Scientist: How does a binder grip a surface that mixes acidic side chains, hydrophobic patches and exposed strand backbone? That is the problem at this site on HesB, an Fe-S cluster assembly protein from Bacilli.

The target sequence is: MNITNEAIDFMKDALVEEEIKSVRICTEAGCCGPTLGLIVAAPEATDDVKDFNGLTFAVANDAEAMAENVTLDVESTEDGVSLVLRGLQQTC

The starting minibinder, 85 residues long, is: MKFKFASIFLRREKTKEYFFKFKVFDENGNYIQRFTQYLDKNGNIIRYSKKIKYKDEIIKQVNRLMAERKFKTFKEYLGKFGLFQ

Predicted starting complex, target first:
Amino acid sequence: MNITNEAIDFMKDALVEEEIKSVRICTEAGCCGPTLGLIVAAPEATDDVKDFNGLTFAVANDAEAMAENVTLDVESTEDGVSLVLRGLQQTC
Amino acid sequence: MKFKFASIFLRREKTKEYFFKFKVFDENGNYIQRFTQYLDKNGNIIRYSKKIKYKDEIIKQVNRLMAERKFKTFKEYLGKFGLFQ
Repeated sequence: MNITNEAIDFMKDALVEEEIKSVRICTEAGCCGPTLGLIVAAPEATDDVKDFNGLTFAVANDAEAMAENVTLDVESTEDGVSLVLRGLQQTC
Repeated sequence: MKFKFASIFLRREKTKEYFFKFKVFDENGNYIQRFTQYLDKNGNIIRYSKKIKYKDEIIKQVNRLMAERKFKTFKEYLGKFGLFQ
């Protein structure tokens, strides 16, 4: 899974008031089957863990295949800024 | 008064709490405030982290943006909690 510097900074800013400075990418039930979710949680033993200047980022073992070619990025529009998953294919 | 937003939807694993974190800007891009909206498992708002300046107008605009799928990229994280009614 790829993460842009913009996405790292966005998540670090979003967690500024949180006591846990770590996020996990995990599988979640979606409207059209399994999808990826972002949760505030400490890494688990089997996670693929990386540190980005104080942001701990973990990919759950069961999410690795789905996330392999996915990029977590930031998209700016005139209405604001949002996190996006680029390359995530919806099966519905 | 029109606002711009940076927002992220998160879930706290141990508590199963769901929450939106918002950072709010005016139409010129000047920072105004940030706050957290906490939700139950059904998507109902439980509480806010703090008192919100311009609350009625900000919540109105947030609901409109979510309904118009301005936050559609966050749907890729959110799952099925009905937060975009």

Colleague: The binder's first strand starts out pairing with target backbone, while its lysines and arginines meet the acids. Every structure and every effect on binding discussed here is computed, not measured.

Scientist: What does S7K do?

Colleague: It is a predicted gain and enters the parent sequence. On the first strand, Ser7 only grazes target Phe10 and Val81, whereas Lys7 makes a backbone hydrogen bond with Val81. The binder also shifts, bringing its Leu83 onto target Gly37 and Leu38, so the benefit may come from repositioning.

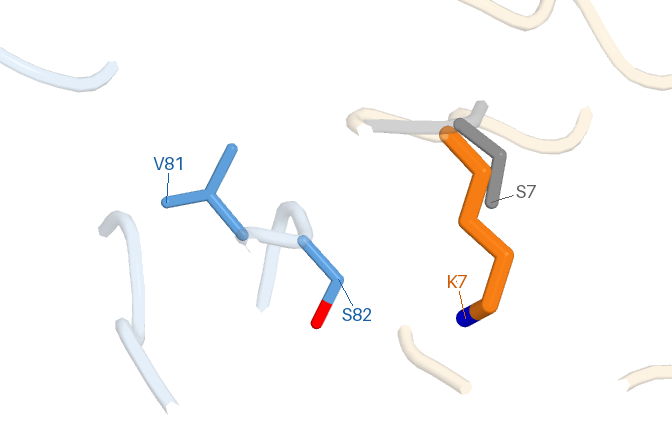
S7K beside target Val81 and Ser82, with the old side chain gray, the new one orange and target residues blue. These views use one predicted model apiece and draw its polar contacts as dashes; the discussion ignores those that don't recur across predictions.

Scientist: And F84E?

Colleague: It is predicted to be harmless, and the parent sequence stays. The loop residue Phe84 lies against target Leu83, Val84 and Leu85, while glutamate finds no lasting partner. That packing appears dispensable.

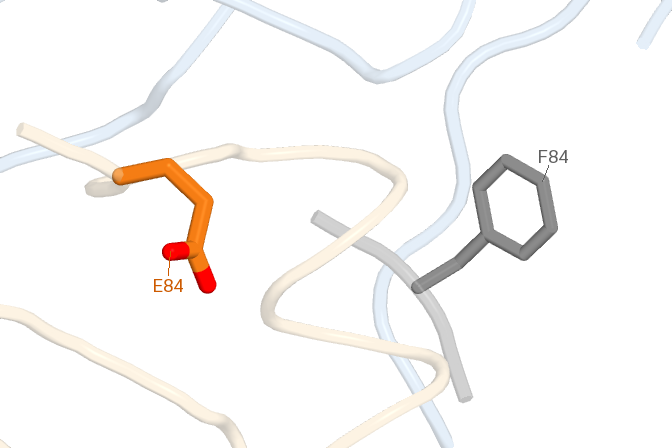
F84E, with the old binder overlaid on the new pose and no target residue near enough to draw.

Scientist: What about R11W with K80T?

Colleague: That is a predicted loss, with no reliable placement of the binder. Arg11 forms a salt bridge with target Glu28, which tryptophan cannot replace, while Lys80 only brushes target Gln90. The bridge is the likelier cause, though neither mutation is isolated.

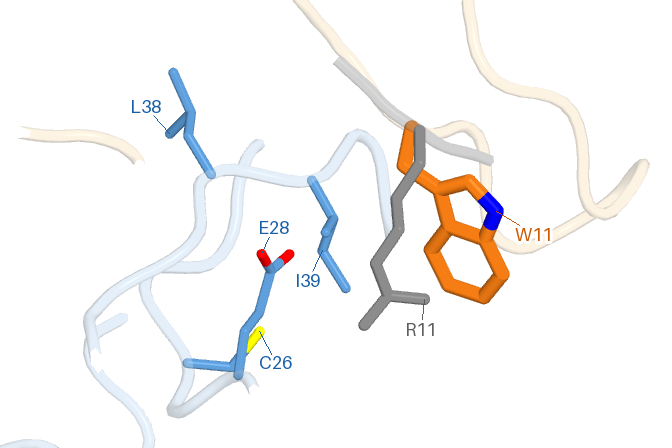
R11W with target Cys26, Glu28, Leu38 and Ile39.

Scientist: How do K51P and L83K fare together?

Colleague: They are inferior by the score. Loop position 51 has no stable target contact either way. Binder Leu83 rests on target Gly37, Leu38 and Leu85; lysine gives that up, and the pose moves. Either lost packing or proline's backbone constraint could be responsible.

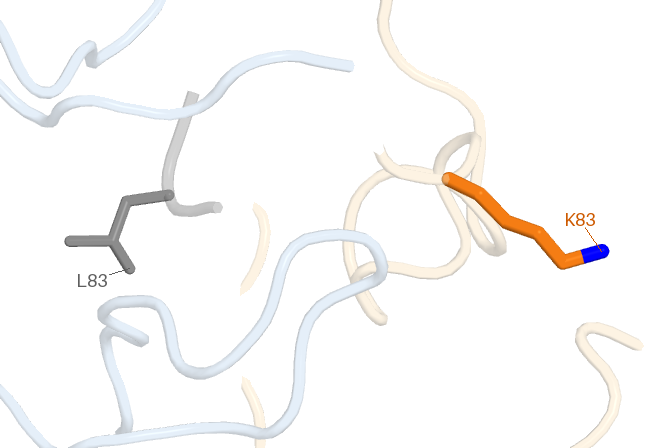
L83K, with the old binder superimposed on the new pose and no target residue within drawing range.

Scientist: And R12I with K23N?

Colleague: The predicted loss is large, and the pose becomes uncertain. Binder Arg12 and Lys23 form salt bridges with Glu18 and Asp13, around the target's helix. Neutral replacements probably remove both anchors.

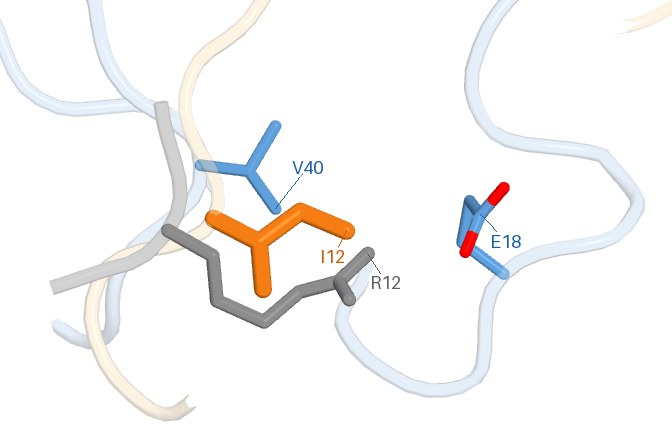
R12I with target Glu18 and Val40.

Scientist: What happens with I8L?

Colleague: It is level by the score and is not kept. Like isoleucine, leucine reaches target Phe10, Ala14 and Leu83, though it misses Leu38. This hydrophobic patch seems to accept either shape.

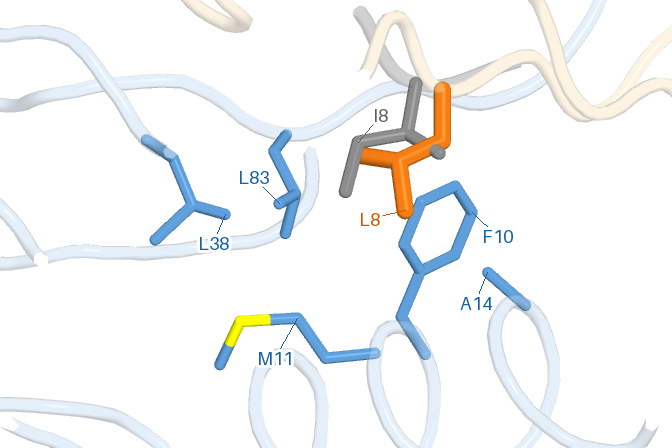
I8L among target Phe10, Met11, Ala14, Leu38 and Leu83.

Scientist: What of K4S plus R34K?

Colleague: The pair is predicted to be very harmful, leaving no dependable pose. In the parent sequence, Lys4 leans on target Asp79, while Arg34 touches target Val16 and holds both the side chain and backbone of Asp13. Serine is shorter, and lysine offers fewer hydrogen bonds than arginine, so either could matter.

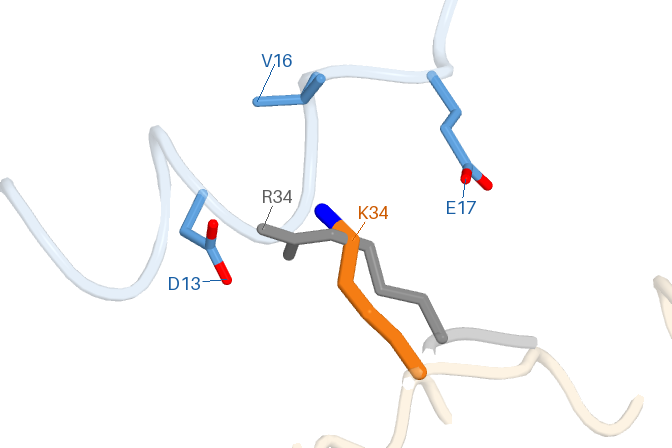
R34K with target Asp13, Val16 and Glu17.

Scientist: And A6M?

Colleague: A large predicted loss follows. Ala6, on the first strand, sits against target Phe10, and with methionine the binder has no convincing placement. There is probably room only for something small.

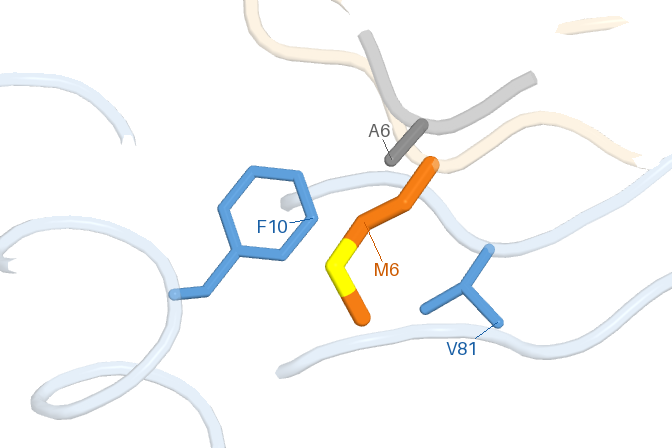
A6M beside target Phe10 and Val81.

Scientist: How does E13G do?

Colleague: It is predicted to be harmful, and the pose becomes unreliable. Binder Glu13 lies near the like-charged target Glu44, so the contacts don't explain why removing it hurts. Glycine may make this loop too flexible.

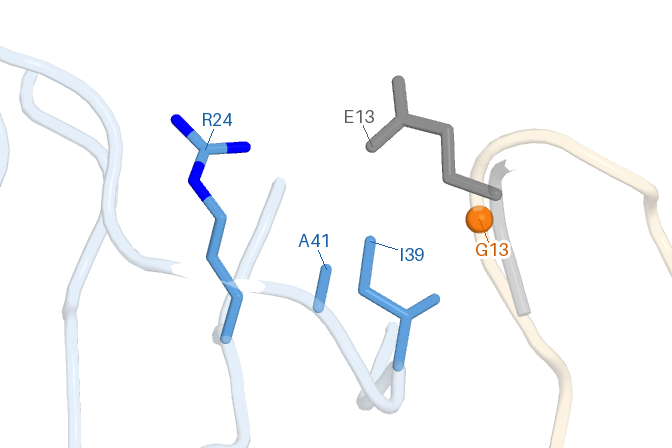
E13G with target Arg24, Ile39 and Ala41.

Scientist: And the step combining F5H and R12D?

Colleague: By the score, it is inferior. His5 still hydrogen-bonds to the backbone of target Asp79 and Val81. Asp12, however, loses arginine's bridge to target Glu18 and merely skims Val40. Putting an acid near an acid is a plausible cause, though histidine may contribute.

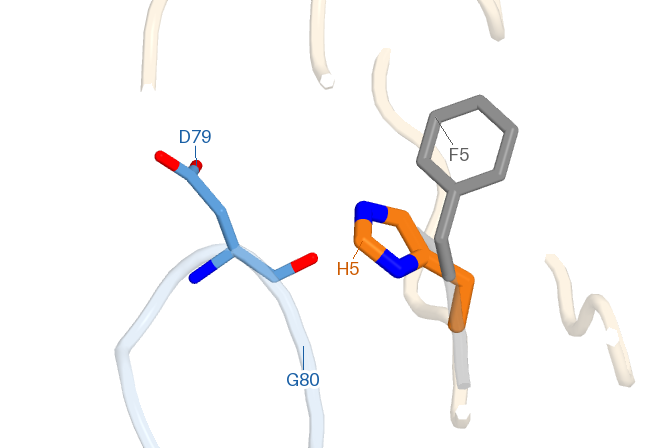
F5H beside target Asp79 and Gly80.

Scientist: What does K7R change?

Colleague: It is predicted to be harmless but no better, so Lys7 stays. Arginine keeps the backbone bond to target Val81 and adds packing on Ser82, while binder Ile8 slips off target Leu38. Either long, basic side chain seems to serve.

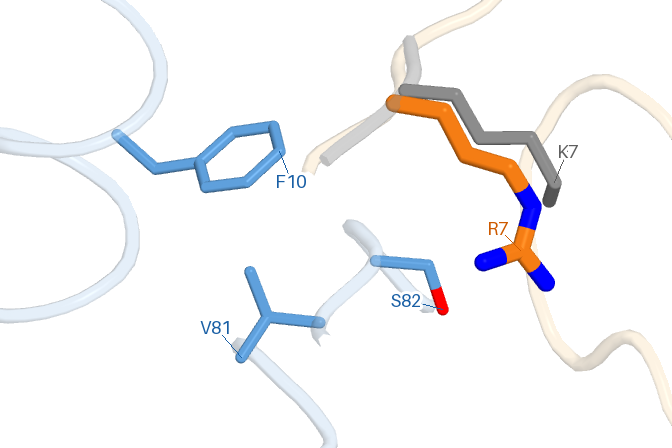
K7R with target Phe10, Val81 and Ser82.

Scientist: What about K21Y with K75E?

Colleague: They are far inferior by the score, with no trustworthy pose. Binder Lys21 bridges to target Glu18, and Lys75, in the second helix, rests on target Ala29 and Gly30. Removing two positive charges and adding a negative one probably suits this acidic surface poorly.

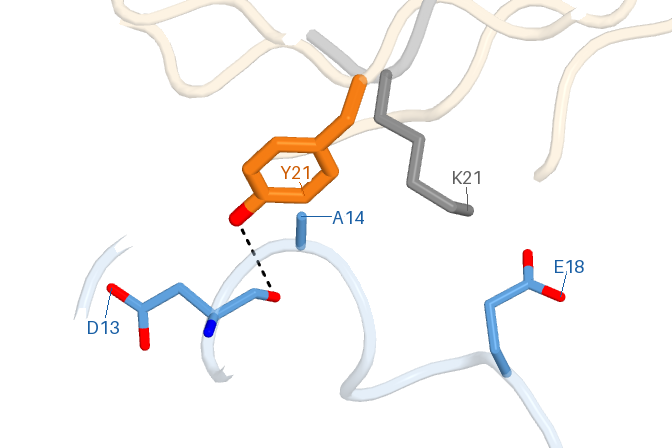
K21Y with target Asp13, Ala14 and Glu18.

Scientist: And L10M with K75S?

Colleague: This step is predicted to be helpful, and both mutations join the parent sequence. Met10 keeps leucine's contacts with target Leu38 and Val40 and extends to Leu15 and Val23. Ser75 only brushes target Ala29, Gly30 and Cys31. The first strand also gains backbone bonds to target Leu38 and Leu83. Flexible methionine may fill the hydrophobic patch better, but the credit cannot be separated.

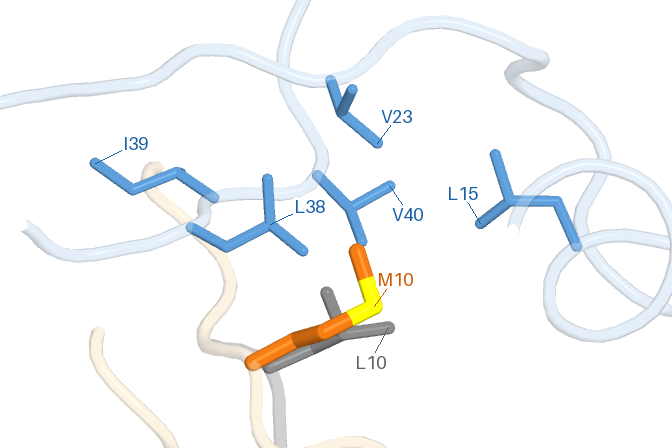
L10M among target Leu15, Val23, Leu38, Ile39 and Val40.

Scientist: How does R34K fare alongside L78Y?

Colleague: The result is a predicted loss. Lys34 gives up arginine's hold on target Asp13 and bridges to Glu17, which binder Lys50 releases. In the second helix, Tyr78 loses leucine's packing on target Glu28 and Thr35. Both steps containing R34K do poorly, suggesting that arginine matters, although it never changes alone.

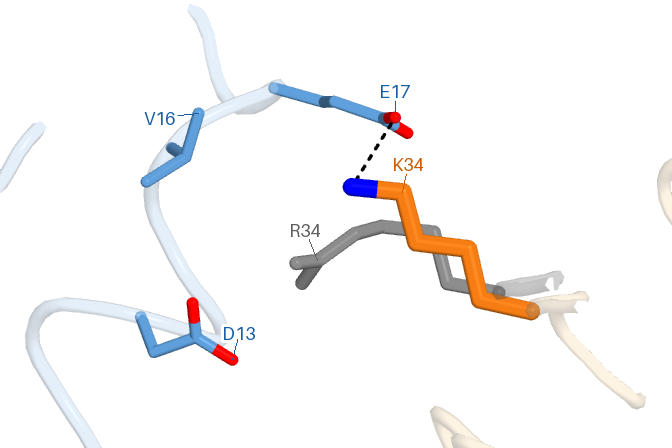
R34K near target Asp13, Val16 and Glu17.

Scientist: And K23E with F81K?

Colleague: They are predicted to be very harmful, and no clear pose emerges. Binder Phe81 scarcely touches target Gln90, whereas Lys23 pairs with target Asp13. Glutamate would likely turn that attraction into repulsion, and a need for this bridge also fits the step containing K23N.

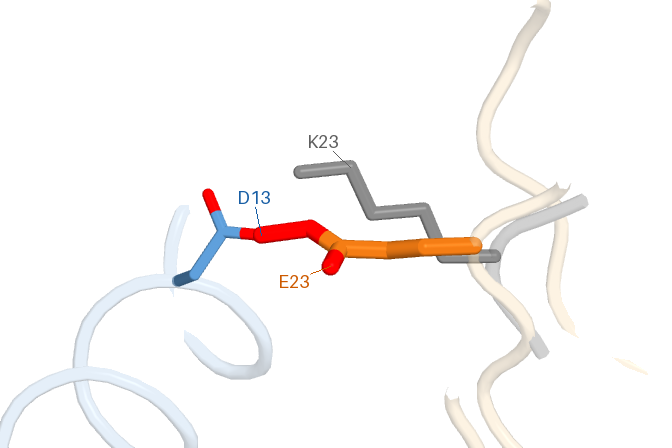
K23E beside target Asp13.

Scientist: What comes of E76D with L83K?

Colleague: They bring a large predicted gain, and both are kept. Glu76 has no steady partner, and Asp76 just grazes target Cys31, while Lys83 loses leucine's contact with target Leu38. These local changes explain little. Elsewhere, binder Phe74 gains packing on target Leu83 and binder Tyr18 hydrogen-bonds to target Glu28, so the benefit may be indirect. L83K also appears in an earlier loss, so it cannot be called helpful alone.

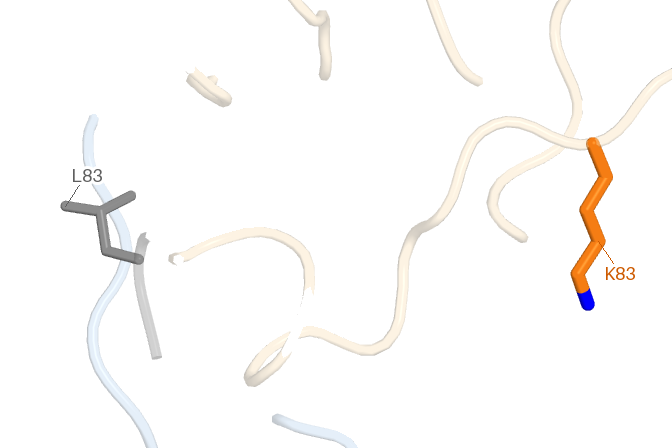
L83K, with the old binder laid over the new pose and no target residue close enough to show.

Scientist: Which design is best overall?

Colleague: The one carrying S7K, L10M, K75S, E76D and L83K. It is far superior to the start by the score, and its interface is predicted with confidence.

Its sequence is: MKFKFAKIFMRREKTKEYFFKFKVFDENGNYIQRFTQYLDKNGNIIRYSKKIKYKDEIIKQVNRLMAERKFKTFSDYLGKFGKFQ

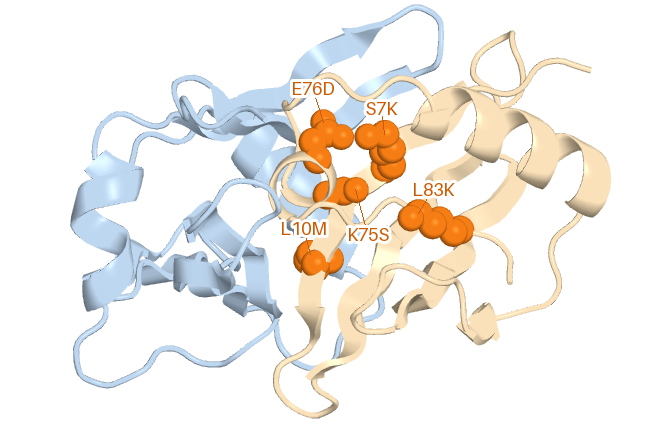
The final complex, with the target pale blue, the binder pale orange and side chains that differ from the start as orange spheres.

Scientist: So what does this target want from a binder?

Colleague: The predictions favor a strand and adjoining loop whose positions 5, 7, 11 and 13 pair with the backbone of target Asp79, Val81, Leu38 and Val40. Along that strand, they favor small alanine at 6, lysine or arginine at 7, isoleucine or leucine at 8, and hydrophobic methionine at 10, at least alongside Ser75.

Around this core they favor positive charges: binder Arg11 for target Glu28, Arg12 and Lys21 for target Glu18, and Lys23 and Arg34 for target Asp13, though that evidence comes from paired mutations. In the final model, the binder's second helix adds a broad, largely hydrophobic contact through Phe74, Tyr77 and Leu78.

The predictions argue against bulk at binder position 6, glycine at 13, and neutral or acidic replacements for those salt-bridging residues.